# Tuning a minibinder against a Prevotellaceae heat-shock protein

The starting design is a 70-residue minibinder that rests two helices against a heat-shock protein from Prevotellaceae. Helix 1 lays mostly nonpolar side chains against the target's loops, while helix 2 offers lysines and arginines to an acidic surface. All structures and binding outcomes here are computed, and none has been tested experimentally.

Target sequence: MEAFKLVNFKNEYNTNMPIVRSIEGSECEAVCRSLFRSWHVNTLEEFFEKEEQEFVLLDDINAEDEDFDWNKVFNSIGIPVPNEVFINFERFNSIDVFLFKDFCKYFDDIWYPAADDIEVFDASFNWIVSVKHYGAVHYAKI

Starting binder: MAHLLRVKPYIEFKYPETKQELVDFRAEIAGVPPGSGEHQALLKRERRIEKKARIKKPLLDEIYDWERRQ

Predicted starting complex, target first:
Amino acid sequence: MEAFKLVNFKNEYNTNMPIVRSIEGSECEAVCRSLFRSWHVNTLEEFFEKEEQEFVLLDDINAEDEDFDWNKVFNSIGIPVPNEVFINFERFNSIDVFLFKDFCKYFDDIWYPAADDIEVFDASFNWIVSVKHYGAVHYAKI
Amino acid sequence: MAHLLRVKPYIEFKYPETKQELVDFRAEIAGVPPGSGEHQALLKRERRIEKKARIKKPLLDEIYDWERRQ
Repeated sequence: MEAFKLVNFKNEYNTNMPIVRSIEGSECEAVCRSLFRSWHVNTLEEFFEKEEQEFVLLDDINAEDEDFDWNKVFNSIGIPVPNEVFINFERFNSIDVFLFKDFCKYFDDIWYPAADDIEVFDASFNWIVSVKHYGAVHYAKI
Repeated sequence: MAHLLRVKPYIEFKYPETKQELVDFRAEIAGVPPGSGEHQALLKRERRIEKKARIKKPLLDEIYDWERRQ
């Protein structure tokens, strides 16, 4: 994630952002290839086209809402809550990994409303949840 | 910067709304007894709204600074 988010977190909580690890470089390329293979896409452009055309909107949920709750998201899409989540902030050139509990607890520090478009997935590569900068939540599963 | 320019119209729309929400919410807090559980819950919510405004303002300033340099 962007360094200014880490600085903001440290200033607010006086602790480090609880990132389990950041996946970068060739490891990130390998994760992306594995994800794209599972989703039958070959390029980043094809992935985002699939996201735009095929992912399902969660109608009554917005990530900017005060009562937004990731447990309700997973309940709505019918997937068990993951142990860890992988977060893509931009074009799959870096992926941050969080424990699910820390991701939920600090979501307001990870996803910046009005600014961030993110994808959330895990090591299964079986599901993806997208959160748009305007708070719309879409998903797909295989 | 390309992403910030793409979301600029949305940030410009949302920032005034967030500022007004903060003003309205602070007025609501003023009507609640200090030290109550309700007052404490409202203060937590107020800090969350304030944080949203604090995030949005610097992003707009960065966009405008970049545009001024072009």

Each variant is compared with the parent sequence, meaning the best design so far.

## K51I

Binder Lys51, on helix 2, forms salt bridges with target Glu12 and Asp109. What would you anticipate from K51I? A decline in predicted binding. The variant finds no convincing pose, probably because isoleucine cannot pair with those acids.

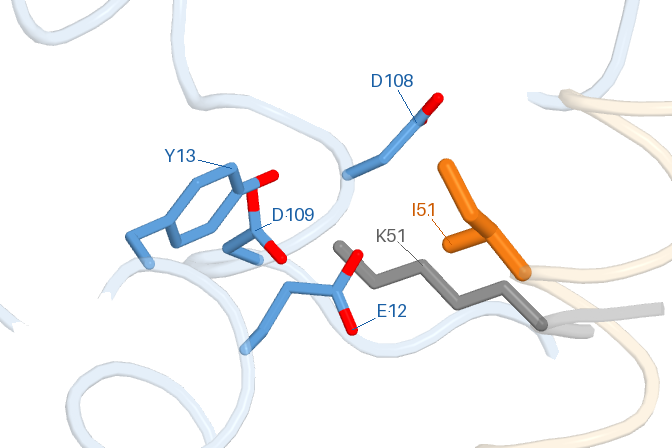
K51I near target Glu12 and Asp109, with the old side chain gray, the new one orange and target residues blue. These views use one predicted model apiece and draw its polar contacts as dashes; the discussion ignores those that don't recur across predictions.

## V7I, K51G and K52L

Besides changing binder Lys51, this variant replaces Val7, which touches target His133, and Lys52, which hydrogen-bonds to the backbone of target Glu64. Would it lose grip? Yes, its predicted grip loosens sharply, and its placement is uncertain. Losing the Lys51 charge may contribute, but the mutations cannot be separated.

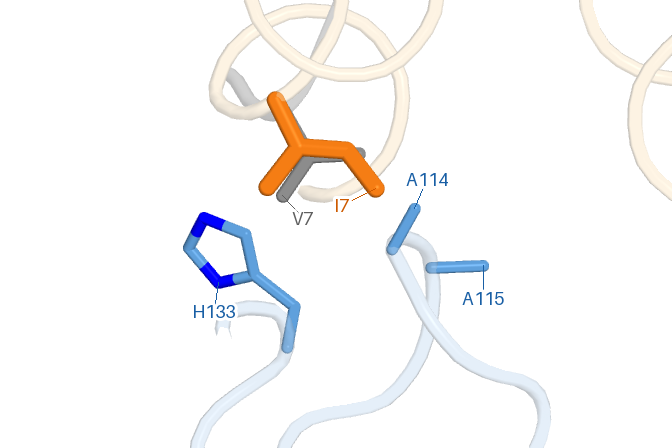
V7I laid onto the parent's pose, near target Ala114, Ala115 and His133.

## I55F

Binder Ile55, on helix 2, leans against target Tyr112. Would you keep I55F or drop it? Either way, predicted binding hardly shifts, so Ile55 stays. Phenylalanine also reaches target Asn8, but binder Lys52 lets go of target Glu64, so gains and losses may cancel.

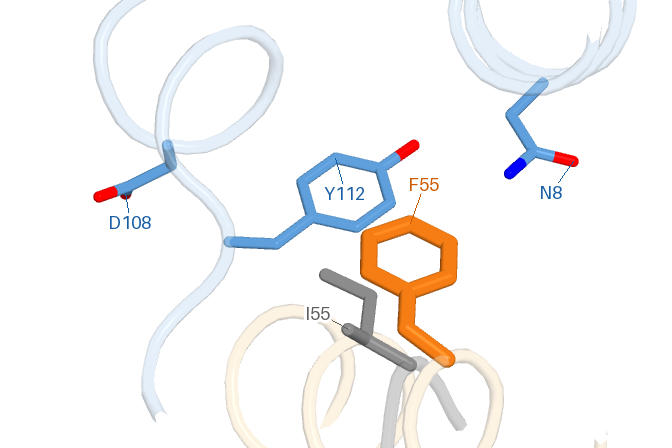
I55F beside target Asn8, Asp108 and Tyr112.

## K51E

K51E reverses the binder charge that pairs with target Glu12 and Asp109. Does it retain less affinity than the parent sequence? Yes, far less is predicted, and no reliable pose emerges. Repulsion between acids would explain why glutamate fares worse than neutral isoleucine.

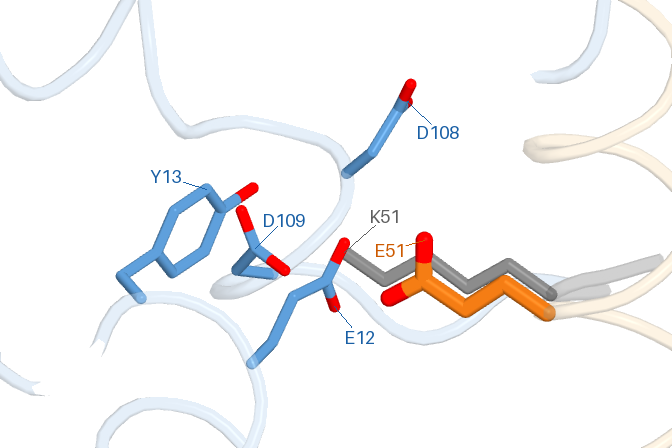
K51E laid onto the parent's pose, near target Glu12, Asp108 and Asp109.

## V7R, K52R and I55A

Binder Val7, Lys52 and Ile55 touch target His133, Glu64 and Tyr112, respectively. Is changing them together a gain, a loss or a wash? A predicted loss, with no dependable pose. Giving up nonpolar packing on both helices may be the cost, though no single mutation can be blamed.

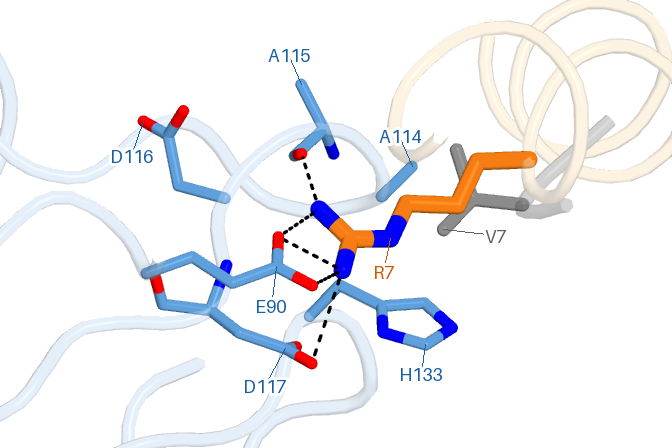
V7R near target Glu90, Asp117 and His133.

## K52H

Binder Lys52 lies against target Glu64 and hydrogen-bonds to its backbone. What would you expect from K52H? A large improvement in predicted binding, making this the parent sequence.

Histidine still touches target Glu64, while also packing against Pro113 and hydrogen-bonding to Asp108. Binder Ile55 and Lys56 settle against that proline too. A compact, polar ring seems to suit a spot that offers both a nonpolar surface and a hydrogen-bond acceptor.

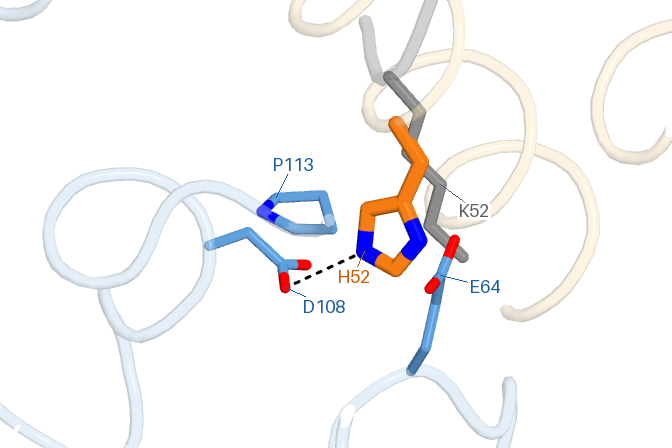
K52H among target Glu64, Asp108 and Pro113.

## I49F

Binder Ile49, on helix 2, makes no lasting contact with the target. Would I49F loosen the binder's hold? Yes, the modeled hold is far weaker. Phenylalanine makes no lasting contact either, and binder His52 loses its hydrogen bond to target Asp108. The larger ring may disturb the helix's seating, but contacts alone don't explain so large a drop.

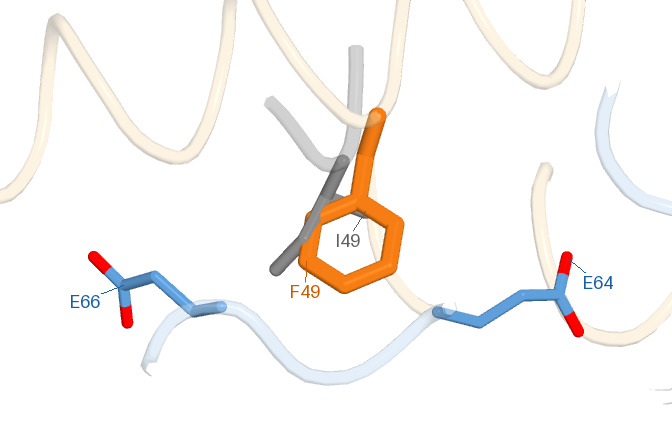
I49F with target Glu64 and Glu66.

## I11R, R45E and R48K

Binder Ile11 touches target Ala114, while binder Arg45 and Arg48 form salt bridges with target Glu66 and Asp108, respectively. Keep this variant or drop it? Drop it, since predicted binding suffers badly. No clear pose emerges. Placing an acid opposite target Glu66 is one plausible cause among several.

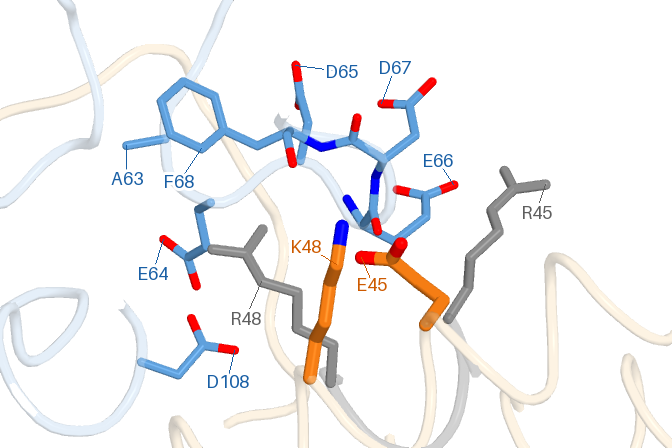
R48K and R45E laid onto the parent's pose, near target Asp65, Glu66 and Asp108.

## H52F

Binder His52 touches target Glu64 and Pro113 and hydrogen-bonds to Asp108. Does H52F have less affinity than the parent sequence? Yes, it is predicted to have less. Phenylalanine touches the same residues but cannot form the hydrogen bond, suggesting that histidine's polarity matters along with its shape.

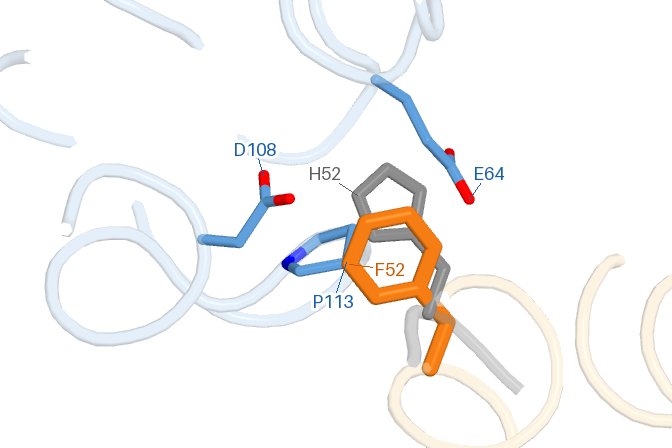
H52F among target Glu64, Asp108 and Pro113.

## Y10M

Binder Tyr10, on helix 1, nestles against target Ala114, His133 and Tyr134. A quick check on Y10M: gain, loss or wash? A large predicted loss, leaving the pose unresolved. Flexible methionine probably cannot replace the broad, rigid face of an aromatic ring.

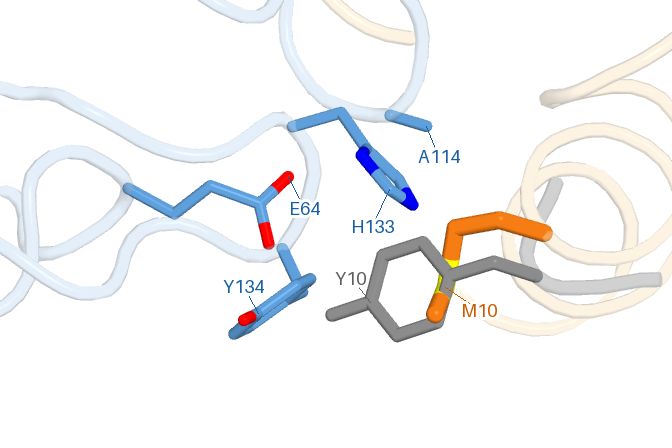
Y10M near target Ala114, His133 and Tyr134.

## R48L, K51E and I55R

Binder Arg48 pairs with target Asp108, binder Lys51 with target Glu12 and Asp109, and binder Ile55 rests on target Tyr112 and Pro113. What would you anticipate from replacing them together? A steep decline in predicted binding, without a trustworthy pose. K51E is very damaging alone and could account for this, leaving the other mutations' effects unknown.

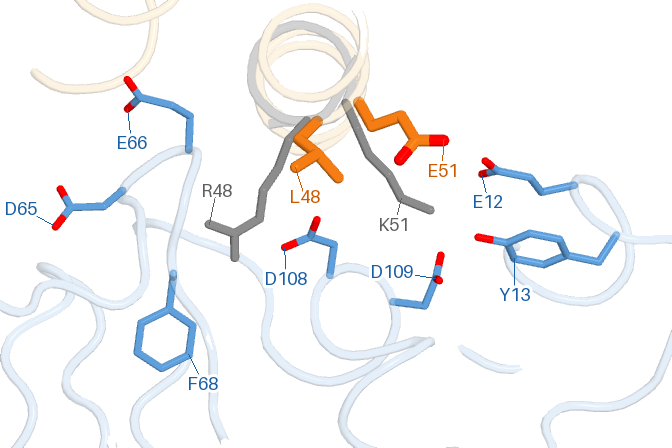
R48L and K51E laid onto the parent's pose, near target Glu12, Glu66, Asp108 and Asp109.

## H3Y

Binder His3, early in helix 1, hydrogen-bonds to target Glu90 and the backbone of Ala115. Would H3Y lose grip? Yes, its computed grip loosens. Tyrosine bonds to the target backbone at Ala115 and Asp116 but only packs against Glu90. That exchange doesn't clearly explain the decline.

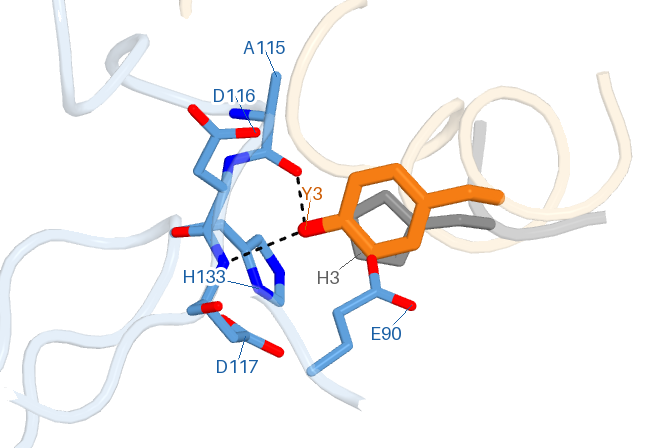
H3Y beside target Glu90, Ala115 and Asp116.

## P58Q

Binder Pro58, in helix 2, has no consistent partner on the target. Would you keep P58Q? Keep it: predicted binding improves, and it joins the parent sequence. Glutamine hydrogen-bonds to target Asn8. Removing proline, whose backbone cannot donate a hydrogen bond, may also steady the helix.

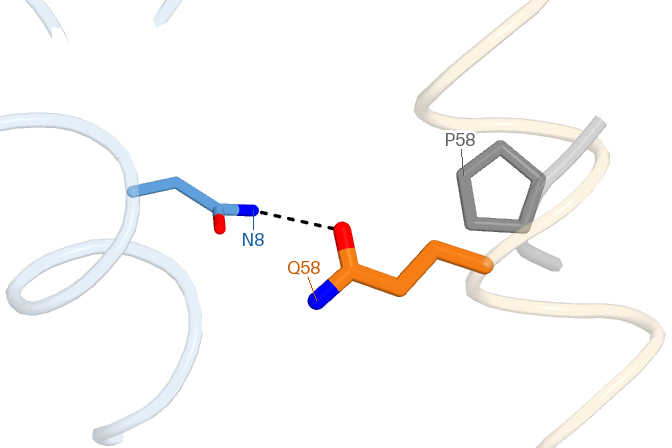
P58Q beside target Asn8.

## R45H

Binder Arg45 lies against target Glu66 and forms a salt bridge with it. Does R45H retain less affinity than the parent sequence? No, predicted affinity is about the same, and Arg45 stays. Histidine touches and hydrogen-bonds to the same glutamate, so a polar partner may be enough here.

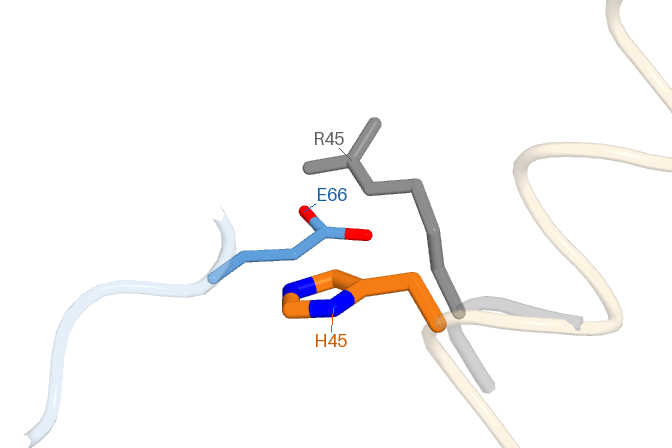
R45H beside target Glu66.

## R6M, I11L and F25V

On helix 1, binder Arg6 forms salt bridges with target Glu90 and Asp117, binder Ile11 touches target Ala114 and Ala115, and binder Phe25 has no regular target contact. Gain, loss or wash? A predicted gain, and all three mutations enter the parent sequence.

Methionine packs against target His133, leucine keeps the Ala114 contact, and valine still has no regular partner. Elsewhere, binder Tyr10 and His52 gain hydrogen bonds to target Glu64 and Asp108, and binder Arg54 pairs with target Glu12. The helices may sit better overall, but the credit belongs to the set.

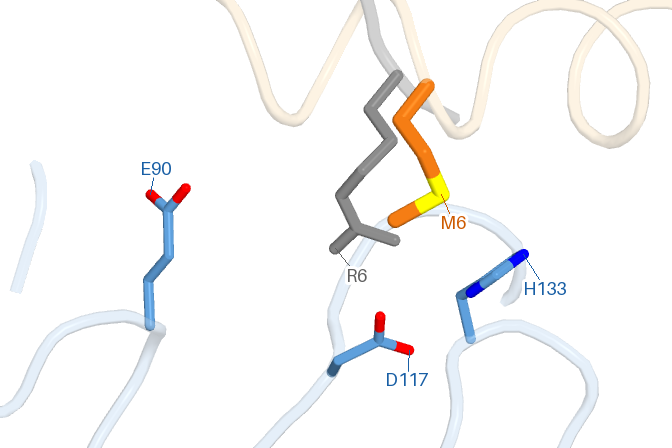
R6M near target Glu90, Asp117 and His133.

## K14Y

Binder Lys14, on helix 1, rests against target Ala114. What would you expect from K14Y? A decline in modeled binding. Tyrosine finds no stable contact, and the bonds just gained by binder Tyr10, His52 and Arg54 disappear. The bulky ring may shift how the binder sits.

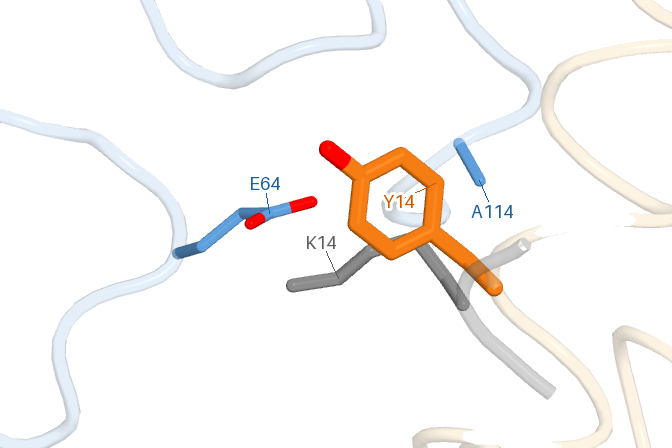
K14Y with target Glu64 and Ala114.

## Y10F

Binder Tyr10 now hydrogen-bonds to target Glu64 as well as touching Ala114, His133 and Tyr134. Would Y10F loosen the grip? No, the predicted grip is essentially unchanged, and Tyr10 stays. Phenylalanine loses the hydrogen bond but preserves the packing. Together with Y10M, this suggests that the ring matters much more than its hydroxyl.

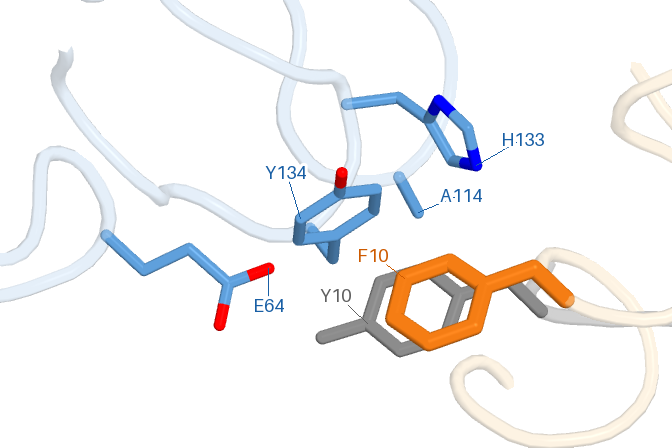
Y10F among target Glu64, Ala114, His133 and Tyr134.

## What this target wants from a binder

The best design carries R6M, I11L, F25V, K52H and P58Q. It is predicted to bind far better than the start, and its interface is modeled with confidence.

Final binder: MAHLLMVKPYLEFKYPETKQELVDVRAEIAGVPPGSGEHQALLKRERRIEKHARIKKQLLDEIYDWERRQ

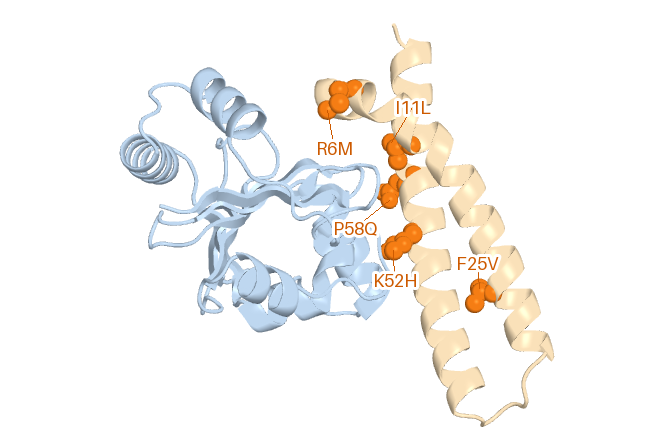
The final complex, with the target pale blue, the binder pale orange and side chains that differ from the start as orange spheres.

On helix 2, the predictions favor positive and polar side chains facing the target's acids. The clearest preferences are lysine at binder position 51, near target Asp108 and Asp109, and histidine at 52, between target Asp108 and Pro113. Glutamine at binder position 58, reaching target Asn8, beats proline. Binder position 45 accepts arginine or histidine, and 55 accepts isoleucine or phenylalanine. Binder Arg48 pairs with target Asp108, though no variant tests it alone.

On helix 1, the predictions favor an aromatic ring at binder position 10, against target Ala114, His133 and Tyr134. Nonpolar side chains at binder positions 6, 7 and 11 complete that patch, although the evidence for them comes only from combined mutations.

The models argue against removing or, especially, reversing the charge at binder position 51, and against trading the ring at 10 for a flexible chain. They also disfavor tyrosine at 3 or 14 and phenylalanine at 49 or 52, so extra aromatic bulk is no general route to tighter predicted binding.